What a Binder Meets on the Anaerobic Reductase-Activating Protein

How does a small helical protein hold on to a surface that offers greasy side chains, exposed backbone and an acidic residue side by side? That is the problem posed by the anaerobic ribonucleoside-triphosphate reductase-activating protein from Bacillota, an enzyme that switches on its partner reductase. The binder is a 70-residue minibinder. Structures and outcomes here are all computed; no effect on binding has been measured.

Target sequence: MNTIKLSGMVKESVVDGPGFRLVLFTQGCPRHCPGCQNPDLIPVGGGREMTPDEVLQIIKQNISSLTGGITFSGGDPLMQADALAEILKLIRLEYPQLNIWVYTGYVFEEVKHWPVLQYIDVLVDGPFEESRRDISLAFRGSSNQRLIDVQASLVGEIRCLAIK

Starting binder sequence: QDFYEILEEFFKKTDPDDYRELNKQAVKLFYEMYKDNGFDDLNDEEKKEFREDFGDAATILIEERLKKNQ

Co-folded model of the target and the binder:
Amino acid sequence: MNTIKLSGMVKESVVDGPGFRLVLFTQGCPRHCPGCQNPDLIPVGGGREMTPDEVLQIIKQNISSLTGGITFSGGDPLMQADALAEILKLIRLEYPQLNIWVYTGYVFEEVKHWPVLQYIDVLVDGPFEESRRDISLAFRGSSNQRLIDVQASLVGEIRCLAIK
Amino acid sequence: QDFYEILEEFFKKTDPDDYRELNKQAVKLFYEMYKDNGFDDLNDEEKKEFREDFGDAATILIEERLKKNQ
């Protein structure tokens, strides 16, 4: 059984993916991107340690009829990929109607063979690059970042969502 | 109805310029204007599109406001 360090939650977000989403923030990031939106989430020593079942209970308590999906952000959720995979598997079983978005500073090519990817609908990949900041981009901070359609990209060439 | 115009007018009353507070205000507006006014009568695909269109407008306006105050 793997545990995960979480540092926060936003019950209803319109800014961390499409529609209204429940957002969970993981603690820890291997990068120090200039201009990071969540600098307090970089240290690996913070956050609250939780089991996958405890995370699922928090999700159950905070989902509403408005919730269209779940986003994992933070530091970098893929630093804790084994625990995240267990959590996403539970979410898929309990809430198959909710899509799953994950923000990461890794790129898809680096992580495409990791088991956790099988449970992710959209990976927002790539580190934030302050020199490429572009506020016109949906759900991204800089132009190097992509909205990867994970399931399509795992079985073919890399495909991004048609969102500008 | 133009979500962009409605949200822009609503945000004029919001202070401070805080990313998370602006998000809360957008959600509040959605509840006040749309949740009880036929939203629950939409099918699942219509609800998804409505939520996404509303969220896109909110995201654009929040980012524009944060840029303006930098």

On the target, E12 to V15 present backbone and an acid, F20 and L66 form a hydrophobic patch, and I135 to F139 line another edge. In the starting model, binder helix 2 brings Y19, R20, N23, V27, F30 and Y31, while helix 3 brings R51, F54, T59 and K67. The starting design is the first reference, and each round of substitutions is compared with the reference of the moment.

1. The variant with Y to D at position 31, A to L at position 58 and E to K at position 64 binds the target about as well as the reference: true or false? False; it is predicted to bind worse, and the reference stays. In helix 2, Y31 hydrogen-bonds to target E12 and packs against E12 and L66. In helix 3, A58 only grazes V14 and E64 has no lasting contact. The variant's model is too uncertain to show new contacts. An acid at 31 would face the acidic E12, a likely handicap, though the three changes cannot be separated.

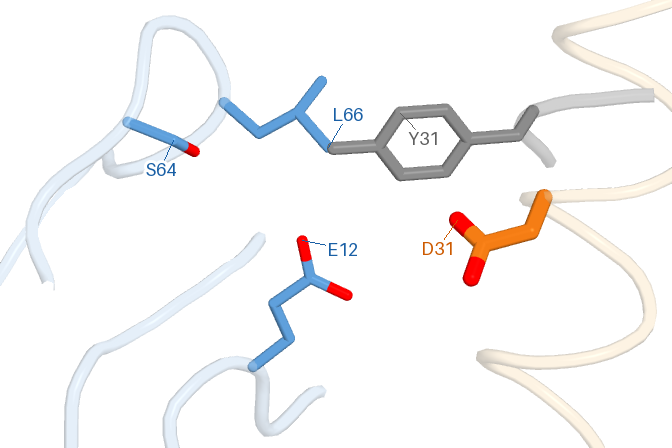
Y to D at position 31 near target residues E12, S64 and L66, with the old side chain gray, the new one orange and the target blue. The close-ups each come from a single predicted structure, whose polar contacts are dashed; a bond that most other predictions lack is treated as absent in the text.

2. Is the variant with R to W at position 51, F to V at position 54 and Q to R at position 70 a weaker or stronger partner for the target? Weaker, by prediction, so the reference is kept. Both helix 3 residues lie on the hydrophobic patch: R51 against F20 and L66, F54 against F20. Q70, at the chain's end, just brushes R133. No trustworthy contacts emerge for the replacements. Valine is smaller than phenylalanine and has no ring, so it probably covers F20 less well, but the blame may be shared.

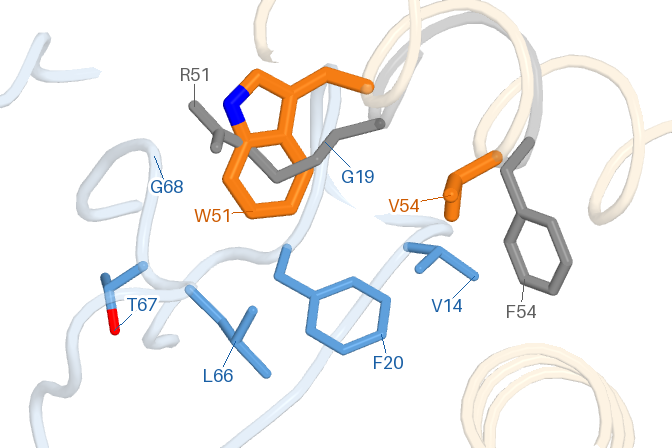
R to W at position 51 and F to V at position 54, with target residues V14, G19, F20, L66, T67 and G68.

3. Is the variant with Y to L at position 19 and V to W at position 27 worth synthesizing if the goal is tighter binding? No, it is expected to bind worse, and the reference does not change. Both positions are in helix 2, where Y19 packs on V15 and V27 on E12. The new arrangement cannot be read with confidence. Tryptophan is far larger than valine and may simply be too big here; leucine also removes an aromatic ring, and the round does not weigh one against the other.

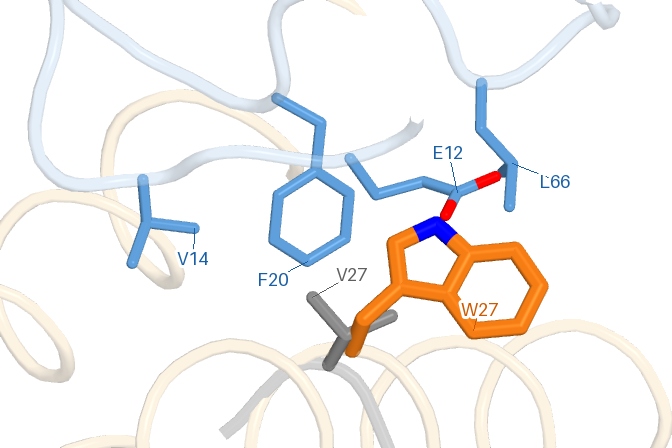
V to W at position 27, with target residues E12, V14, F20 and L66.

4. With Y to G at position 31 and K to R at position 67, the variant and the reference bind about equally: true or false? False; the variant is modelled as the worse binder, and the reference remains. Glycine has no side chain to replace the tyrosine's contacts with E12 and L66. At the far end of helix 3, K67 packs on I135, and arginine preserves its positive charge. The variant's own interface is unclear, so neither substitution can be singled out.

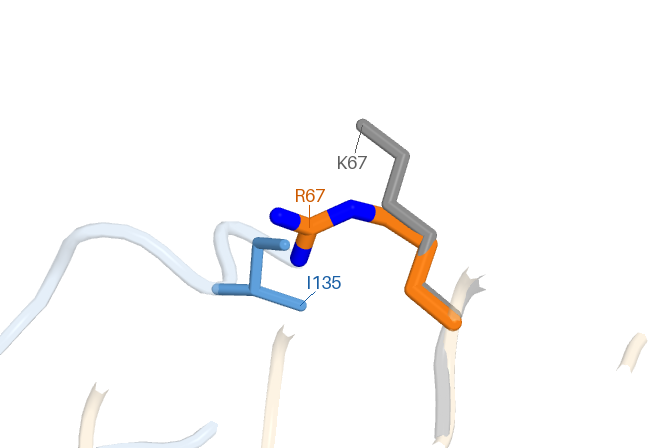
K to R at position 67, with the variant laid onto the earlier design's pose and target residue I135 drawn.

5. Is the variant with R to S at position 20 and K to F at position 67 a weaker or stronger partner? Weaker, the model suggests, and the reference stands. R20, in helix 2, forms a salt bridge with target D16, while K67 again rests on I135. Serine is uncharged and cannot make that salt bridge, which plausibly costs something. What phenylalanine does beside I135 is left open, because the predicted pose is unreliable.

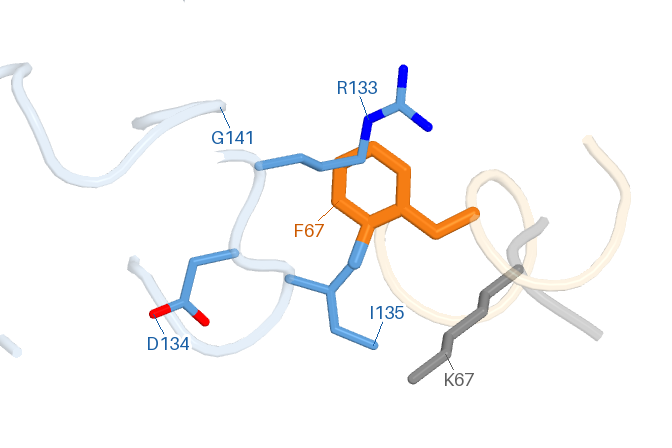
K to F at position 67, with target residues R133, D134, I135 and G141.

6. Would the variant with N to D at position 23, A to V at position 26, E to A at position 52 and I to L at position 62 be worth making for tighter binding? Probably not; it is predicted to bind worse, and the reference is retained. N23, in helix 2, is the main contact of the four: its side chain hydrogen-bonds to the backbone of E12 and V14 and packs on V15. A26, E52 and I62 make only glancing contacts, with V14, G19 and V15. Aspartate puts a negative charge near E12, a plausible penalty, but four changes arrive together and the new contacts are unresolved.

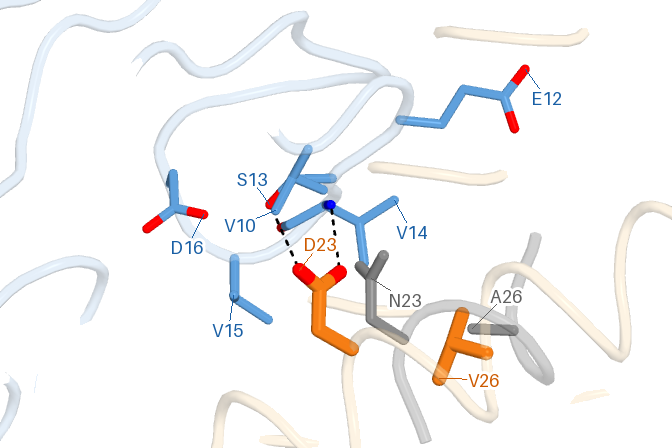
N to D at position 23 and A to V at position 26, with target residues V10, E12, S13, V14, V15 and D16.

7. The variant with Y to T at position 31 and R to I at position 51 binds about as well as the reference: true or false? True, as far as the prediction goes, and the reference is not replaced. T31 loses the tyrosine's contacts with E12 and L66, yet I51 still packs on F20 and L66, and N23 adds a contact with S13. Isoleucine's nonpolar side chain suits that greasy patch, which may help to offset the loss at 31.

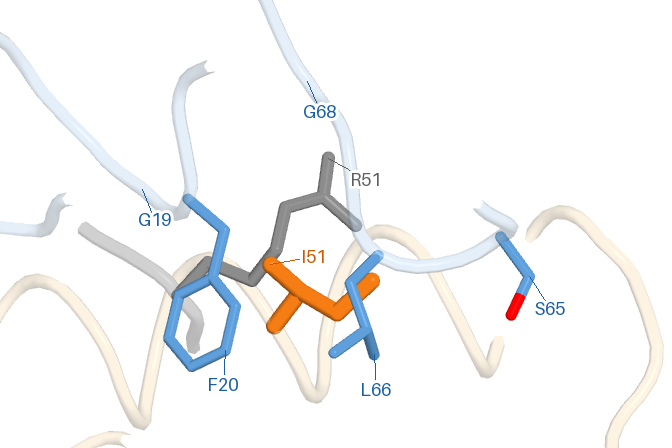
R to I at position 51, with target residues G19, F20, S65, L66 and G68.

8. Is the variant with K to L at position 35 a weaker or stronger partner for the target? Weaker, by prediction, and the reference carries on unchanged. This substitution stands alone, so the effect belongs to it. Yet K35, near the end of helix 2, only skims S65, and the leucine model gives no dependable contacts. Leucine removes a positive charge, but the contacts do not explain why that should matter.

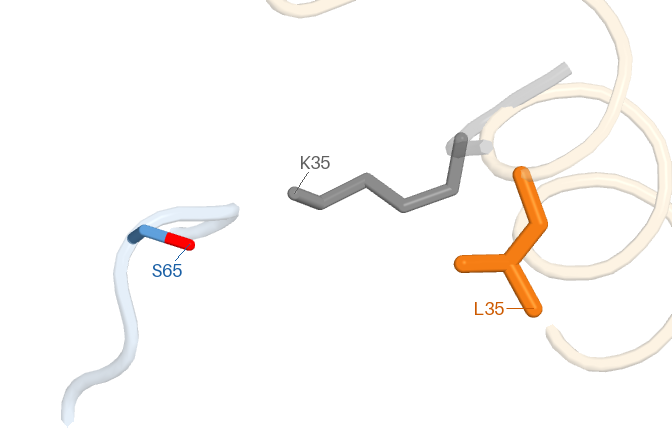
K to L at position 35, with the variant laid onto the earlier design's pose and target residue S65 drawn.

9. Is it worth synthesizing the variant with R to H at position 51, E to Y at position 52 and Q to R at position 70 to gain affinity? No, it is expected to bind worse, and the reference holds. R51 packs on F20 and L66, whereas E52 and Q70 have only slight contacts with G19 and R133. Arginine at 70 would bring a positive charge close to the target's own R133, a likely drawback. How histidine and tyrosine sit remains uncertain, so the cause is not isolated.

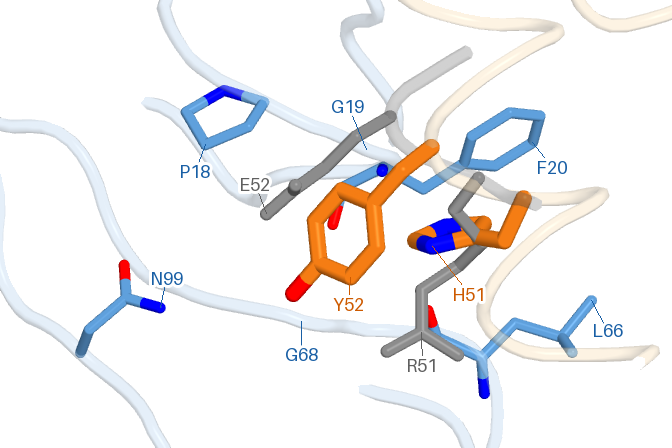
R to H at position 51 and E to Y at position 52, with target residues P18, G19, F20, L66, G68 and N99.

10. Substituting R to A at position 51, E to R at position 52, E to I at position 64 and Q to L at position 70 leaves binding about equal to the reference: true or false? True, according to the model, so the reference stays in place. A51 still packs on F20 and L66, R52 reaches P18, and L70 packs on R133 and I135; I64 finds no steady partner. A58, T59 and I62 also gain contacts, with V14, F139 and V15. More contacts bring no predicted gain here, and the contacts do not say why.

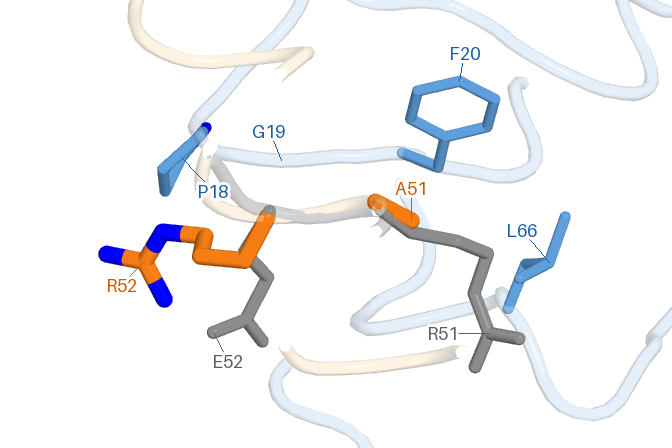
R to A at position 51 and E to R at position 52, with the old binder laid onto the new pose and target residues P18, G19, F20 and L66.

11. Is the variant with A to G at position 58 a weaker or stronger partner? Weaker, it appears from the prediction, and the reference is unchanged. As the only substitution, it owns the result. A58 sits in helix 3 and lightly touches V14; glycine has no side chain with which to do so. That contact is so small that it hardly accounts for the outcome by itself, and the glycine model is not firm enough to reveal more.

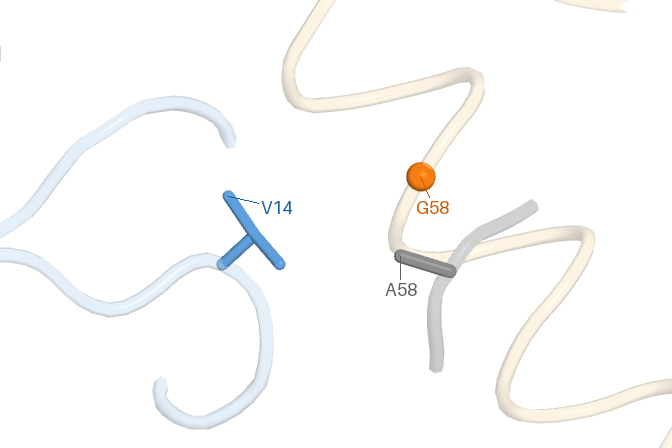
A to G at position 58, with target residue V14.

12. Is the variant with E to H at position 63 worth synthesizing if tighter binding is the goal? Yes, likely; it is predicted to bind better and becomes the new reference. E63, late in helix 3, makes only a passing contact with I135. H63's side chain hydrogen-bonds to that residue's backbone, and N23 also packs on S13. With a single substitution, the gain can be credited to position 63, probably through the added polar contact.

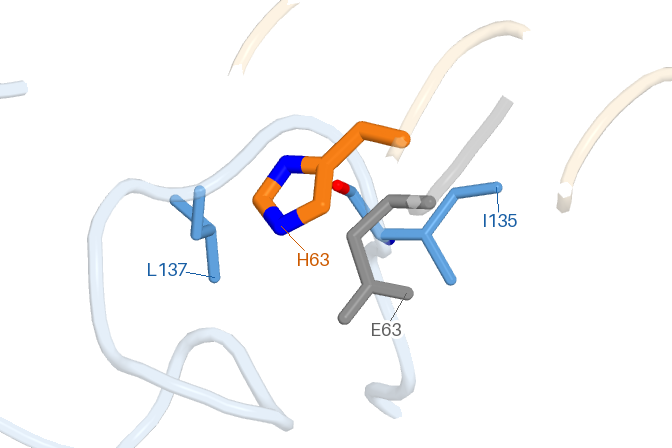
E to H at position 63, with target residues I135 and L137.

13. The variant with Y to F at position 19, T to Y at position 59 and H to R at position 63 binds no differently from the reference: true or false? False; it is predicted to bind better, and all three changes enter the new reference. F19 keeps its packing on V15 but loses a hydrogen bond to Q37. T59, which hydrogen-bonds to the backbone of V14, gives way to Y59, which packs on V15, A138 and F139 and hydrogen-bonds to the backbone of F139. R63 exchanges the I135 backbone bond for ones to S136 and K164, and packs on A138. The larger side chains at 59 and 63 probably cover more of this edge, though their shares are unknown.

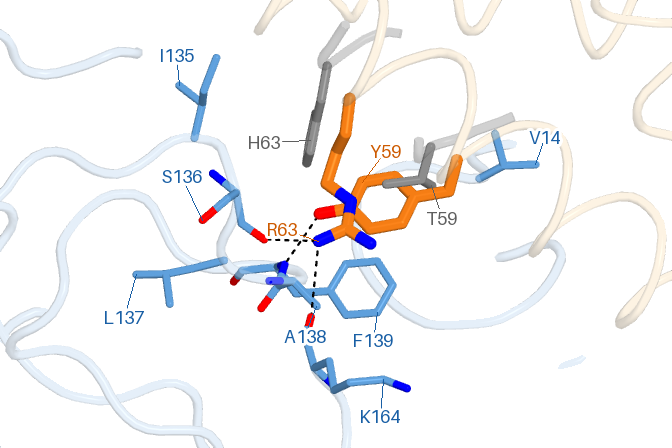
T to Y at position 59 and H to R at position 63, with target residues V14, I135, S136, L137, A138, F139 and K164.

14. Is the variant with V to I at position 27, F to V at position 50, R to A at position 51 and G to A at position 55 a weaker or stronger partner? Stronger, by prediction, and all four substitutions are carried forward. I27 packs on F20 as well as E12. A55 packs on V14, G19 and F20, which G55 merely grazes. A51 keeps its hold on F20 and L66 but gives up R51's hydrogen bonds to the backbone of S65 and L66; position 50 makes no steady contact before or after. Contacts from K35, F39 and D40 to L66 or S65 also disappear. Slightly larger nonpolar side chains at 27 and 55 may fit the patch better, but the gain belongs to the set.

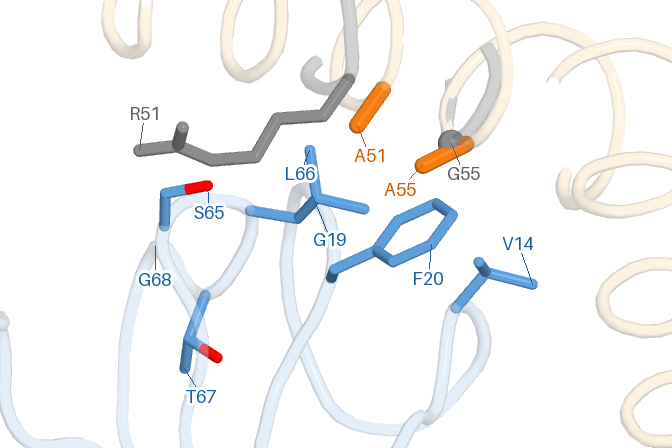
R to A at position 51 and G to A at position 55, with target residues V14, G19, F20, S65, L66, T67 and G68.

15. Is the variant with N to I at position 23, F to V at position 54 and A to L at position 55 worth making for tighter binding? No, it is predicted to bind far worse, and the reference is kept. N23 hydrogen-bonds to the backbone of E12 and V14 and packs on S13 and V15; F54 covers F20; A55 nestles against V14, G19 and F20. Isoleucine's side chain cannot form hydrogen bonds, a likely part of the large loss. The model offers no reliable replacement contacts and cannot divide the damage.

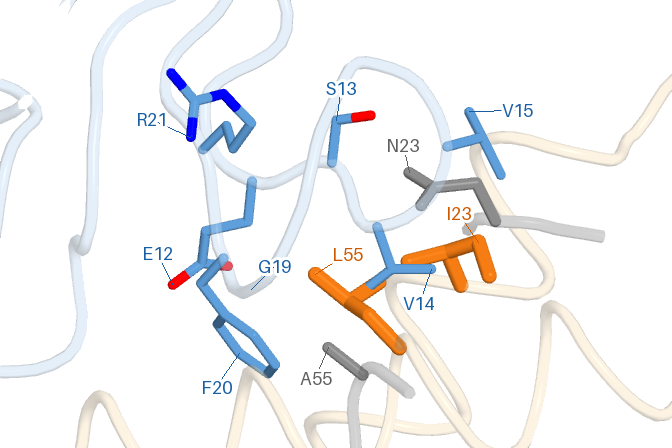
N to I at position 23 and A to L at position 55, with the variant laid onto the earlier design's pose and target residues E12, S13, V14, V15, G19, F20 and R21.

16. With Q to M at position 1, D to G at position 41 and Y to N at position 59, the variant and the reference bind about equally: true or false? True, the prediction says, and the reference does not move. Positions 1 and 41 are in loops without steady target contact. N59 loses the packing on V15 and A138 but keeps F139, and it hydrogen-bonds to the backbone of V14 instead of F139. A polar side chain able to hydrogen-bond may partly make up for the smaller surface.

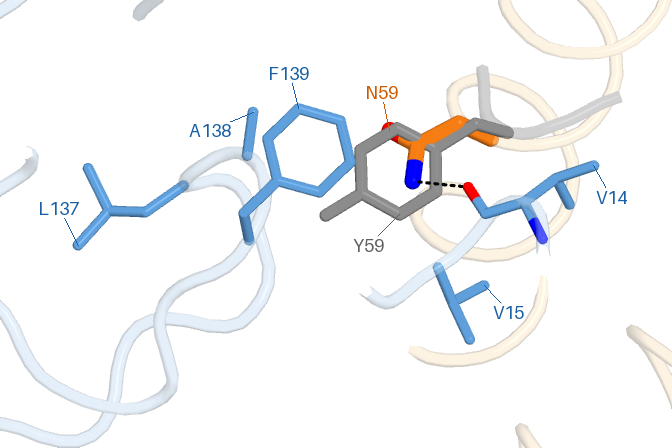
Y to N at position 59, with target residues V14, V15, L137, A138 and F139.

17. Is the variant with D to T at position 18 and E to D at position 52 a weaker or stronger partner for the target? Stronger, it is predicted, and both substitutions join the reference. T18, in a loop, makes no steady contact, as D18 did not. D52 keeps the negative charge on a shorter side chain and only lightly touches G19 and F20. Elsewhere, K48 now packs on the target's L66, and the binder's own L66 packs on I135. The contacts at the two changed positions do not explain the gain.

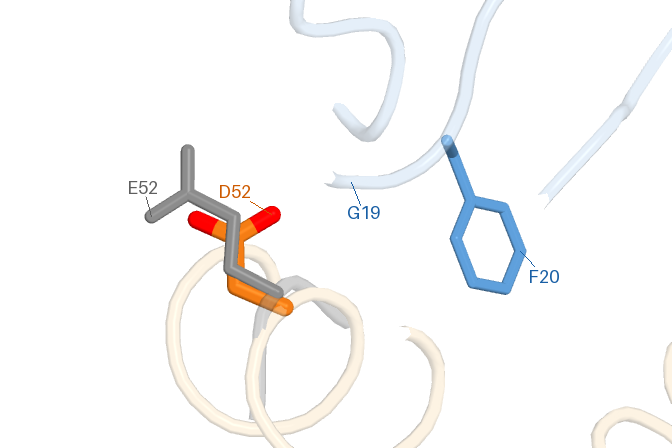
E to D at position 52, with target residues G19 and F20.

The last reference is the best design overall, predicted to bind far better than the starting one, with a confidently modelled interface.

Final binder sequence: QDFYEILEEFFKKTDPDTFRELNKQAIKLFYEMYKDNGFDDLNDEEKKEVADDFADAAYILIRERLKKNQ

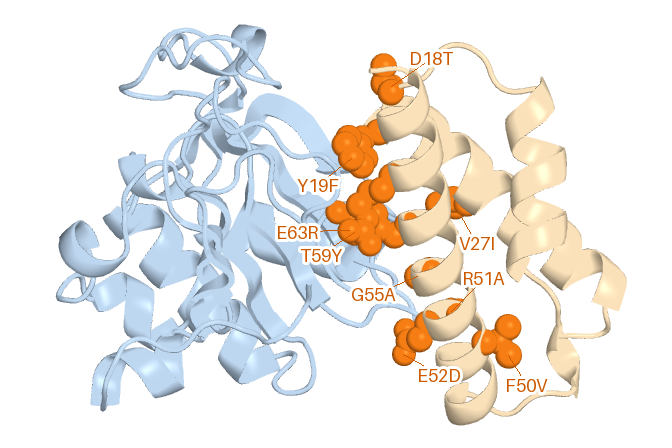
The whole final complex, with the target pale blue, the binder pale orange and the side chains that differ from the start shown as orange spheres.

What does this target want from a binder? Near E12 to V15, the predictions favor asparagine at 23, whose side chain reaches backbone; both sets that replace it, with aspartate or isoleucine, fare worse. Position 19 seems to suit an aromatic ring against V15.

Around F20 and L66, they favor nonpolar surface of the right size: F30 and F54 unchanged, isoleucine at 27, and alanine at 51 and 55. Sets with tryptophan at 27 or 51, valine at 54 or leucine at 55 do worse. Y31 stays in the best design, though threonine there, paired with isoleucine at 51, comes out even.

Along I135 to F139, the clearest lesson is at 63, where histidine alone improves on glutamate and arginine belongs to a later gain. Tyrosine at 59 serves well, but asparagine looks about as good in its set. Alanine at 58 and lysine at 35 are best left alone, since glycine and leucine there, each tested singly, are predicted to weaken binding. The other preferences come from combined substitutions and remain tentative.